Mutating a minibinder against a DUF305 domain-containing protein

Target, a DUF305 domain-containing protein from Alphaproteobacteria: MNTVKTLFATTLVATTFAFAAHAQDPVFQLPEQCNVVPAMGAMAHGAMGHGGMHGDQSGDMGSGMMGMMDMEDVDLESMPEHVQDNMRRMMISMPAMQDGMMNEDADVAFACGMIAHHQGAIDMAQVLIAHGKDPQMLALANQIIAAQVVEMEEMRNWLAENAN

Starting binder, 89 residues: DDAEIKALRTALNNARAPLARFPLKNPEIAVHQLQNLIIALQLNIPRVKDDPDPEIKKLRKQLIVVLKKLQKIYKKEAAKVAKQKAAAA

Modelled complex:
């Protein structure tokens, strides 16, 4: 009895450790030049400018946060693995895109928002490479990664040189 | 499968092309680009691990060589970033 239970439990634990040893994922962050400060100015602006919609101040940020709260109600682990991977990555890239595109400077907002957008596209391409089977889509995913890392380099360089 | 071989050749060419561009002017940018390229290779290589086709085996071997080169560059650039941040603190 114990030997059979131990063998099954040991197999599951060993599989978990192997996957954990594989995970050296970098956590995506916007460049420092994007000045991702809590929308203190936007929250203060929302409080002053929107006619006393205090409970709905979270409404604009809350659209993104309500989306996250709605995902808390979803049984993510019952979904296919590629859906789970995409959702986990999107939970990082989508808030970064919202934060980046709120910059007061339109050129900075474009670069910061698009850097996050491109990371989301790269994430989806990587998930396809991990789980996909169609050679045409696999080739396209690899091409997307290669092209968009170069575009992100351009935007990151521009920010480093032009945004204080 | 000819289409699979084409997909792997695309992955190999896309991984090789950036080798000549490193080091980049900005080490932080280099680290981010290398992270994305390395992950793509780490996903492509196991996908075809058990394929008996000799050309796929050859391409998989070549992908591993490129991965190791990119990882070596990544370690150098990451060390530069860490040193710069320590000096700025």
């Amino acid at each position: 009895m114990n030997t059979v239970k131990t063998l099954f439990a040991t197999t599951l634990v060993a599989t978990t450790f192997a996957f954990a040893a594989h995970a050296q994922d970098p956590v995506f962050q916007l460049p420092e030049q994007c000045n991702v400060v809590p929308a203190m100015g936007a929250m203060a602006h929302g409080a002053m400018g929107h006619g006393g919609m205090h409970g709905d101040q979270s409404g604009d940020m809350g659209s993104g946060m309500m989306g996250m709260m709605d995902m808390e109600d979803v049984d993510l682990e019952s979904m296919p693995e590629h859906v789970q991977d995409n959702m986990r990555r999107m939970m990082i890239s989508m808030p970064a895109m919202q934060d980046g595109m709120m910059n007061e400077d339109a050129d900075v907002a474009f670069a910061c928002g698009m850097i996050a957008h491109h990371q989301g596209a790269i994430d989806m391409a990587q998930v396809l490479i991990a789980h996909g089977k169609d050679p045409q889509m696999l080739a396209l995913a690899n091409q997307i990664i290669a092209a968009q890392v170069v575009e992100m380099e351009e935007m990151r360089n521009w920010l480093a040189e032009n945004a204080n | 499968d000819d289409a699979e071989i084409k997909a792997l050749r695309t992955a190999l060419n896309n991984a090789r092309a950036p080798l000549a561009r490193f080091p980049l002017k900005n080490p932080e940018i280099a680290v981010h680009q290398l992270q994305n390229l390395i992950i793509a290779l780490q996903l492509n290589i196991p996908r075809v691990k058990d394929d008996p086709d000799p050309e796929i085996k050859k391409l998989r071997k070549q992908l591993i060589v490129v991965l190791k080169k990119l990882q070596k560059i990544y370690k150098k650039e990451a060390a530069k970033v860490a040193k710069q941040k320590a000096a700025a603190a």

The site was a mostly helical face of the target, running from Gln119 to Asn157. The binder's first helix lay along target Pro135, Ala139, Asn142, Gln143 and Ala146, and ended near target Glu153. Its second helix reached from target Arg156, across Val149, Ile145 and Ile122, to Gln126 and Ile129. Every structure and outcome here was computed, and none was confirmed by experiment. Each round mutated the working design, meaning the best so far, and only improvements were carried forward.

Round 1. Next to the working design, the H32Y+Q33R variant was predicted to bind far worse. Binder His32 had packed on target Arg156, while Gln33 lay against target Val149 and hydrogen-bonded to Glu153. The variant had no reliable bound structure. Arginine might seem a natural partner for a glutamate, but both new side chains were larger and may have crowded the interface.

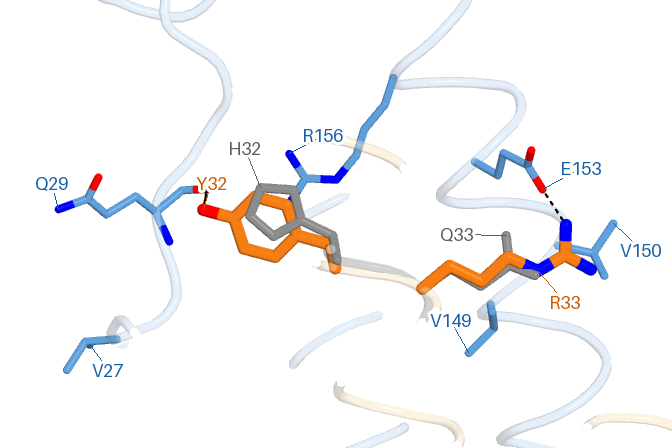
H32Y+Q33R near target Val149, Glu153 and Arg156, with old side chains gray, new ones orange and target residues blue. Throughout, dashed lines are the polar contacts of just the one model drawn; only those that persist from model to model count as bonds in the text.

Round 2. Under P18H, predicted binding was better, and the variant became the working design. Binder Pro18, in the first helix, had made no consistent contact. His18 packed on target Ala146 and hydrogen-bonded to its backbone, which a proline side chain cannot do. Removing proline may also have relaxed the helix. Elsewhere, binder Arg47 gained hydrogen bonds to the backbone of target Ile129 and Gly132, while binder Asn36 left target Val149.

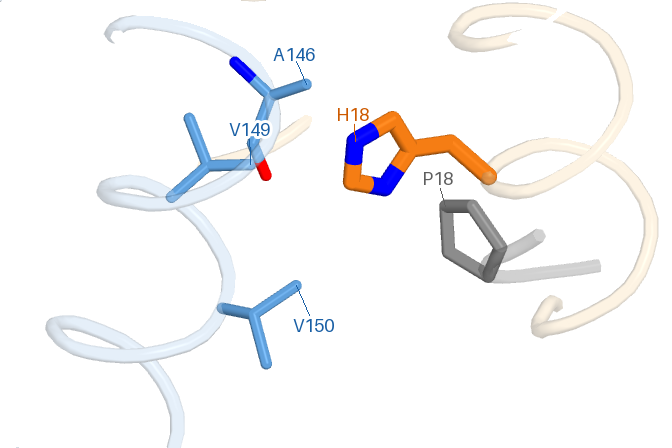
P18H beside target Ala146, Val149 and Val150.

Round 3. Q35F was computed to be far weaker than the working design. Binder Gln35, in the second helix, had no lasting hold on the target, yet with phenylalanine there the complex could not be modelled with confidence. The earlier contacts did not explain the loss.

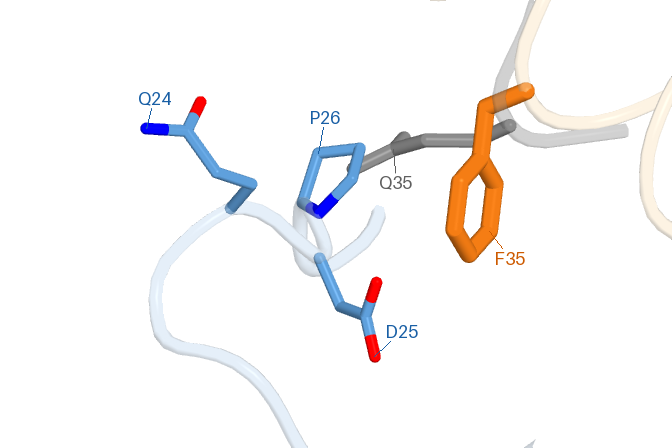
Q35F near target Gln24, Asp25 and Pro26.

Round 4. Compared with the working design, L34I+Y74F was expected to bind worse. Neither binder position touched the target consistently, before or after, but binder Asn14 lost its hydrogen bond to the backbone of target Asn142. The effect may have been indirect, since isoleucine branches close to the backbone and phenylalanine lacks tyrosine's hydroxyl, and either could alter how the binder's helices pack.

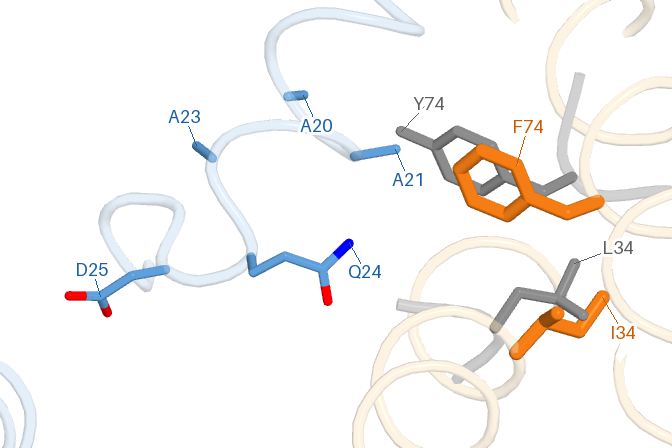
L34I+Y74F with target Ala20, Ala21, Ala23, Gln24 and Asp25.

Round 5. With N36P, modelled binding was far worse. Binder Asn36 had hydrogen-bonded to target Gln119, packed on Ile122 and made a backbone hydrogen bond with Gln126. No convincing complex remained. Proline offers no polar side chain and interrupts a helix's own hydrogen bonding, so it probably cost both the contacts and the shape of the second helix.

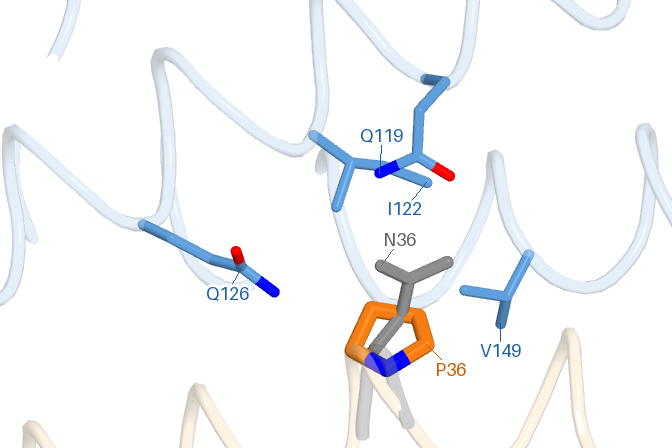
N36P laid onto the earlier design's pose, near target Gln119, Ile122, Gln126 and Val149.

Round 6. I39L+A40E came out far weaker in prediction than the working design. Binder Ile39 had rested on target Gln126, and Ala40 on target Ile145. The variant could not be placed reliably. Forcing a charged glutamate against isoleucine, where a methyl group had fitted, was the likelier problem, although the leucine was not tested alone.

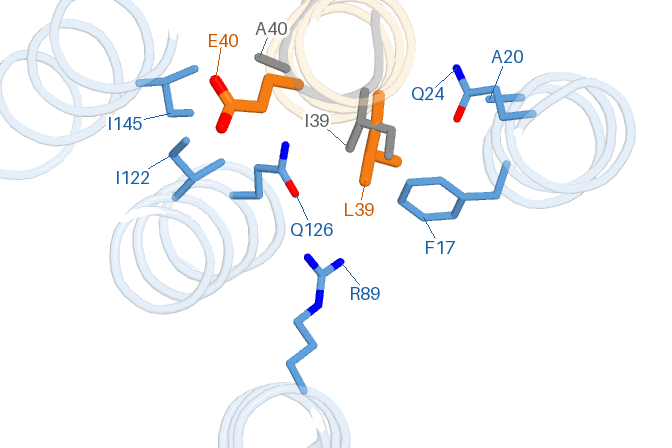
I39L+A40E laid onto the earlier design's pose, near target Ile122, Gln126 and Ile145.

Round 7. Relative to the working design, L24I+K75R was predicted to bind worse. Isoleucine at binder loop position 24 packed on target Glu153 as leucine had, and position 75, in the third helix, stayed clear of the target. The contacts gave no reason why these conservative mutations lost ground.

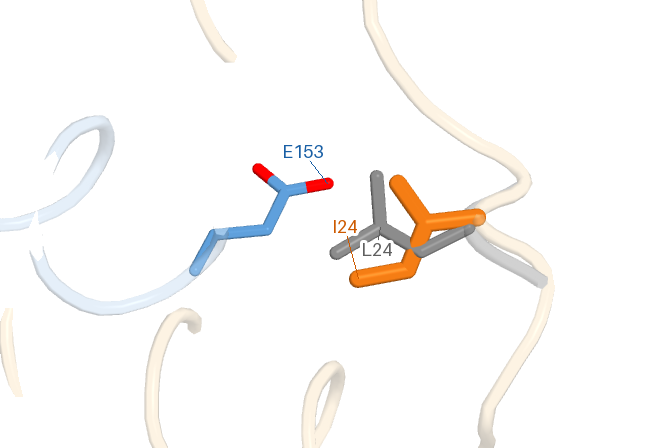
L24I beside target Glu153.

Round 8. Under I39V+Q42I, computed binding was worse. Binder Val39 kept the contact with target Gln126, and Ile42 reached target Val13, whereas Gln42 had had no regular partner. The binder shifted, gaining some packing but losing the hydrogen bonds from its Asn14 to the target Asn142 backbone and from its Gln33 to target Glu153. The added nonpolar contact apparently did not repay those losses.

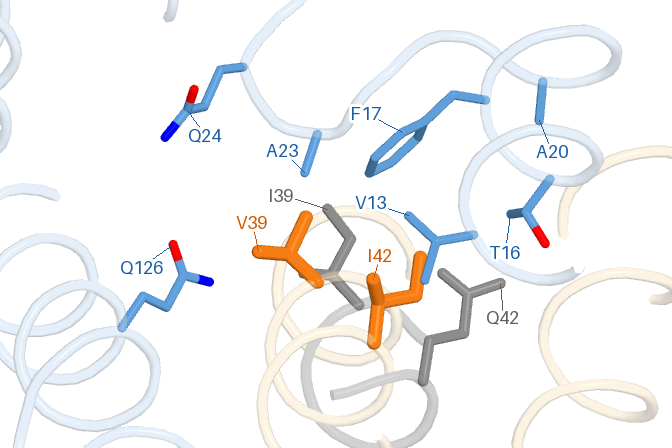
I39V+Q42I with target Val13, Phe17 and Gln126.

Round 9. L24H+N44Y was modelled as far weaker than the working design. Binder Leu24 had packed on target Glu153, and binder Asn44 had hydrogen-bonded to target Asn142. The variant's placement was uncertain. Tyrosine may have been too large for a spot suited to a short amide, but the histidine could also have contributed.

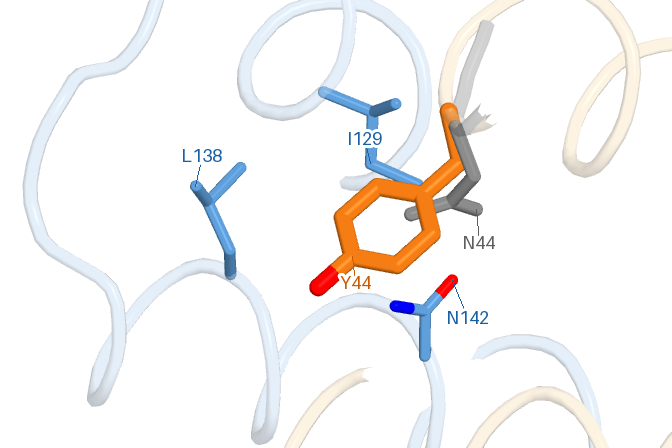
N44Y near target Ile129, Leu138 and Asn142.

Round 10. Next to the working design, Q71K+A78H was predicted to bind about equally well and was not kept. Both positions lay in the binder's third helix and formed no persistent target contact with either the old or the new residues, consistent with the neutral result.

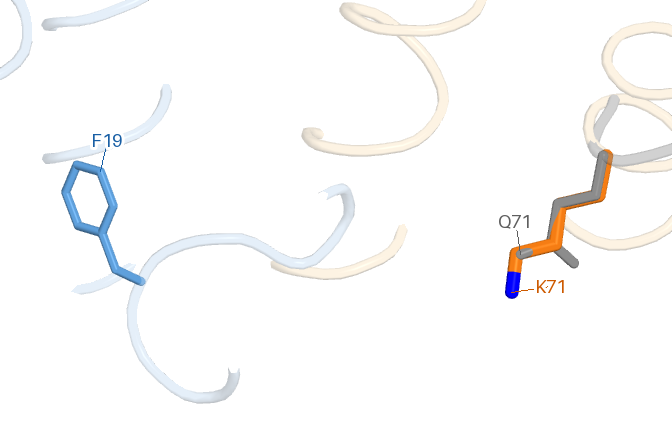
Q71K near target Phe19.

Round 11. With R21H+I29R, expected binding was far worse. Binder Arg21 had formed a salt bridge with target Glu153, and Ile29 had packed against target Glu153, Arg156 and Asn157. No dependable complex emerged. Histidine is shorter than arginine and mostly uncharged, while the new Arg29 would have brought positive charge close to target Arg156. Either could have done the damage.

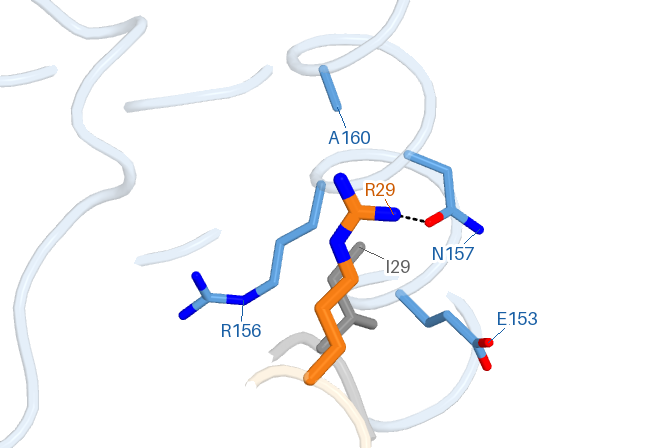
I29R near target Glu153, Arg156, Asn157 and Ala160.

Round 12. Q33S+A78K was computed to be far stronger than the working design and replaced it. Binder Gln33 had packed on target Val149 and hydrogen-bonded to both its backbone and Glu153. The smaller Ser33 gave up Val149 but kept the bond to Glu153 and packed against it. Binder Lys78 formed a salt bridge with target Asp25, where alanine had made no steady contact, and binder Asn44 and Arg47 settled onto target Ile129. Lysine has reach and charge that the histidine of round 10 lacked, and serine may have allowed a closer fit, but neither mutation was tested alone.

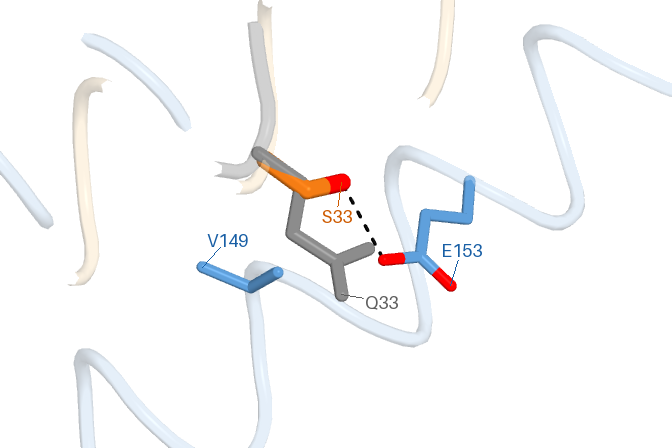
Q33S beside target Val149 and Glu153.

Round 13. Against the new working design, R21P was predicted to bind worse. The salt bridge from binder Arg21 to target Glu153 disappeared, and proline supplied no replacement. The binder moved, its His18 leaving target Ala146 to hydrogen-bond with Glu153, and its Asn44 leaving target Ile129. This suggested that arginine had helped hold the first helix in position, though proline may also have distorted that helix.

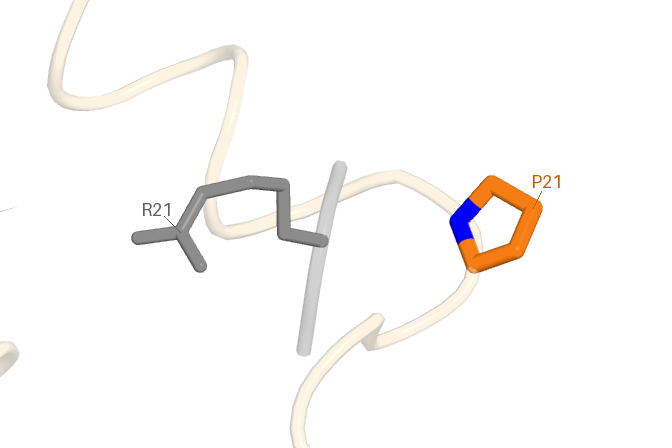
R21P, with the old binder laid onto the new pose and no target residue close enough to draw.

Round 14. Under E4L+H32N, modelled binding was essentially unaffected, and the pair was not kept. Binder Glu4 had only grazed target Pro135, and leucine did little more, brushing Pro135 and Leu138. Binder Asn32 packed on target Arg156 as histidine had, so a ring seemed unnecessary there. New packing along the first helix may have offset lost contact with target Ile129.

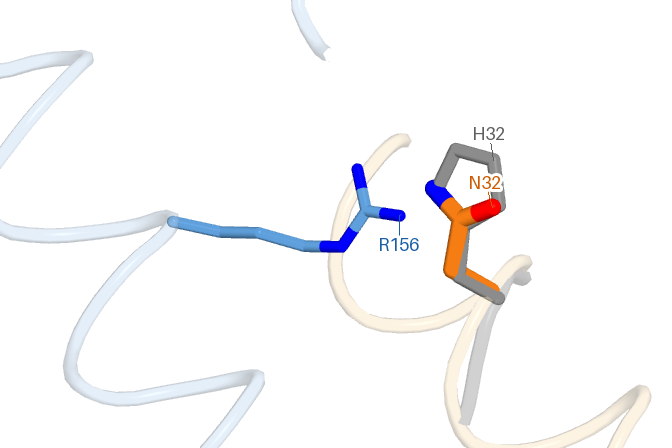
H32N beside target Arg156.

Round 15. L37F+R47H was far weaker than the working design in the prediction. Binder Leu37 had packed on target Val149, whereas phenylalanine met Ala146. Binder Arg47 had hydrogen-bonded to the backbone of target Ile129 and Gly132 and packed on Ile129 and Leu138, and histidine kept none of this. The binder shifted, and its His18 came off target Ala146. Histidine was probably too short to replace arginine, and phenylalanine may have displaced His18.

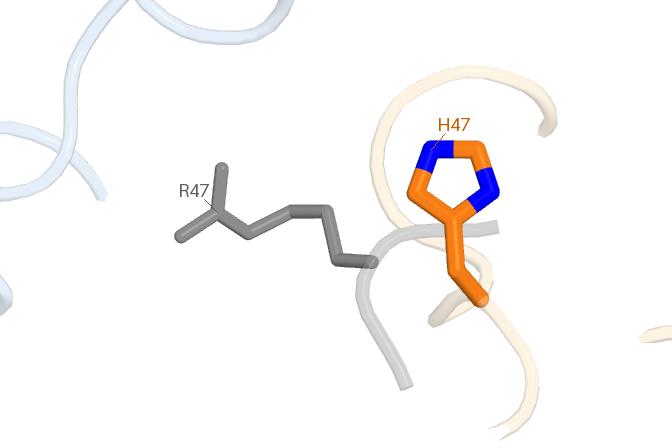
R47H, with the old binder laid onto the new pose and no target residue within drawing range.

Round 16. Beside the working design, H18S+S33P was expected to bind worse. Binder Ser18 lost histidine's hydrogen bond to the target Ala146 backbone and its packing on Ala146 and Val149. Binder Pro33 touched target Val149 but could not keep serine's hydrogen bond to Glu153. Gains elsewhere, including a hydrogen bond from binder His32 to target Arg156, apparently did not compensate.

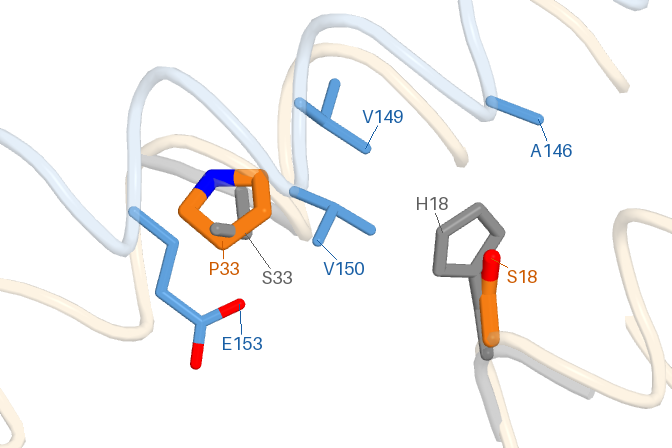
H18S+S33P near target Ala146, Val149, Val150 and Glu153.

Round 17. With A3G+T10I, predicted binding was about the same, so the working design stood. Binder Gly3 only skimmed target Pro135, on which alanine had packed, while Ile10 kept threonine's contact with target Gln143 and added Ala139. The pose shifted, and the small loss and gain may have cancelled.

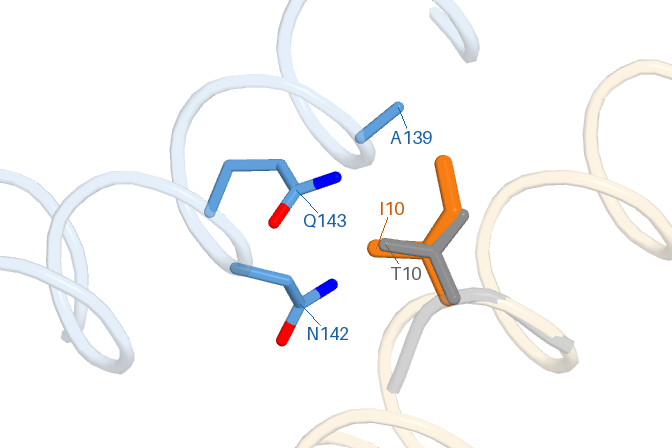
T10I beside target Ala139, Asn142 and Gln143.

Round 18. N26F+L37N was computed to be weaker than the working design. In the binder's loop, Asn26 had lightly touched target Asn157 and Ala160. Phenylalanine packed on target Ala160 and Glu161, and binder Lys25 gained a salt bridge to Glu161. However, binder His18 left target Ala146, and binder Leu24 left target Glu153. Binder Asn37 still met target Val149, but a polar amide probably suited that nonpolar surface less well than leucine.

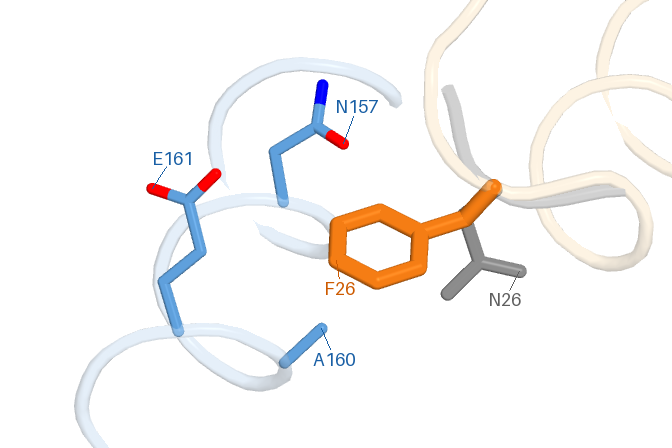
N26F, with the old binder laid onto the new pose, near target Asn157, Ala160 and Glu161.

The best design overall came from round 12 and carried P18H+Q33S+A78K. It was predicted to bind far better than the start, with a confidently modelled interface. Its third helix met target Asp25 through Tyr74 and Lys78, and its Gln35 packed there too.

Final binder: DDAEIKALRTALNNARAHLARFPLKNPEIAVHSLQNLIIALQLNIPRVKDDPDPEIKKLRKQLIVVLKKLQKIYKKEKAKVAKQKAAAA

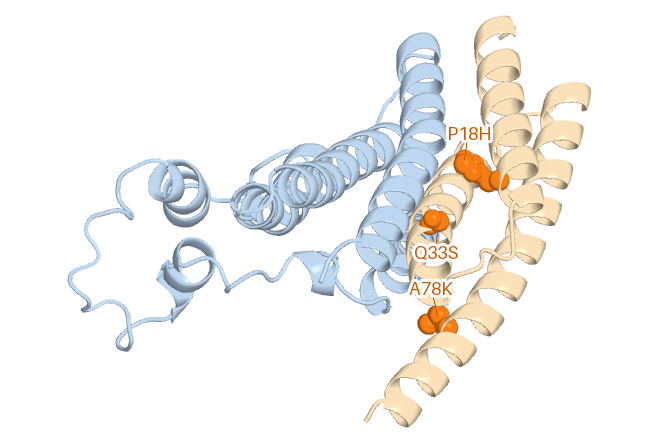
The final complex, with the target pale blue, the binder pale orange and side chains that differ from the start shown as orange spheres.

For this target, the predictions favored polar anchors around compact nonpolar packing. On the binder, they favored histidine at 18 for the backbone of target Ala146, arginine at 21 for target Glu153, and asparagine at 36 for target Gln119. They also favored serine at 33, facing target Glu153, together with lysine at 78, facing target Asp25. With less certainty, because mutations came in pairs, they supported keeping binder Arg47 for the backbone of target Ile129 and Gly132, Asn44 for target Asn142, Leu37 on target Val149, Ala40 on target Ile145, and Ile29 beside target Arg156.

Binder positions 3, 4, 10 and 71 appeared tolerant, and 32 accepted asparagine. The predictions disfavored proline at binder positions 18, 21 and 36 and phenylalanine at 35. Paired mutations also cautioned against bulk or proline at 33, bulk at 37 and 44, and charge at 29 and 40. New contacts did not improve predicted binding when established anchors were lost along the way.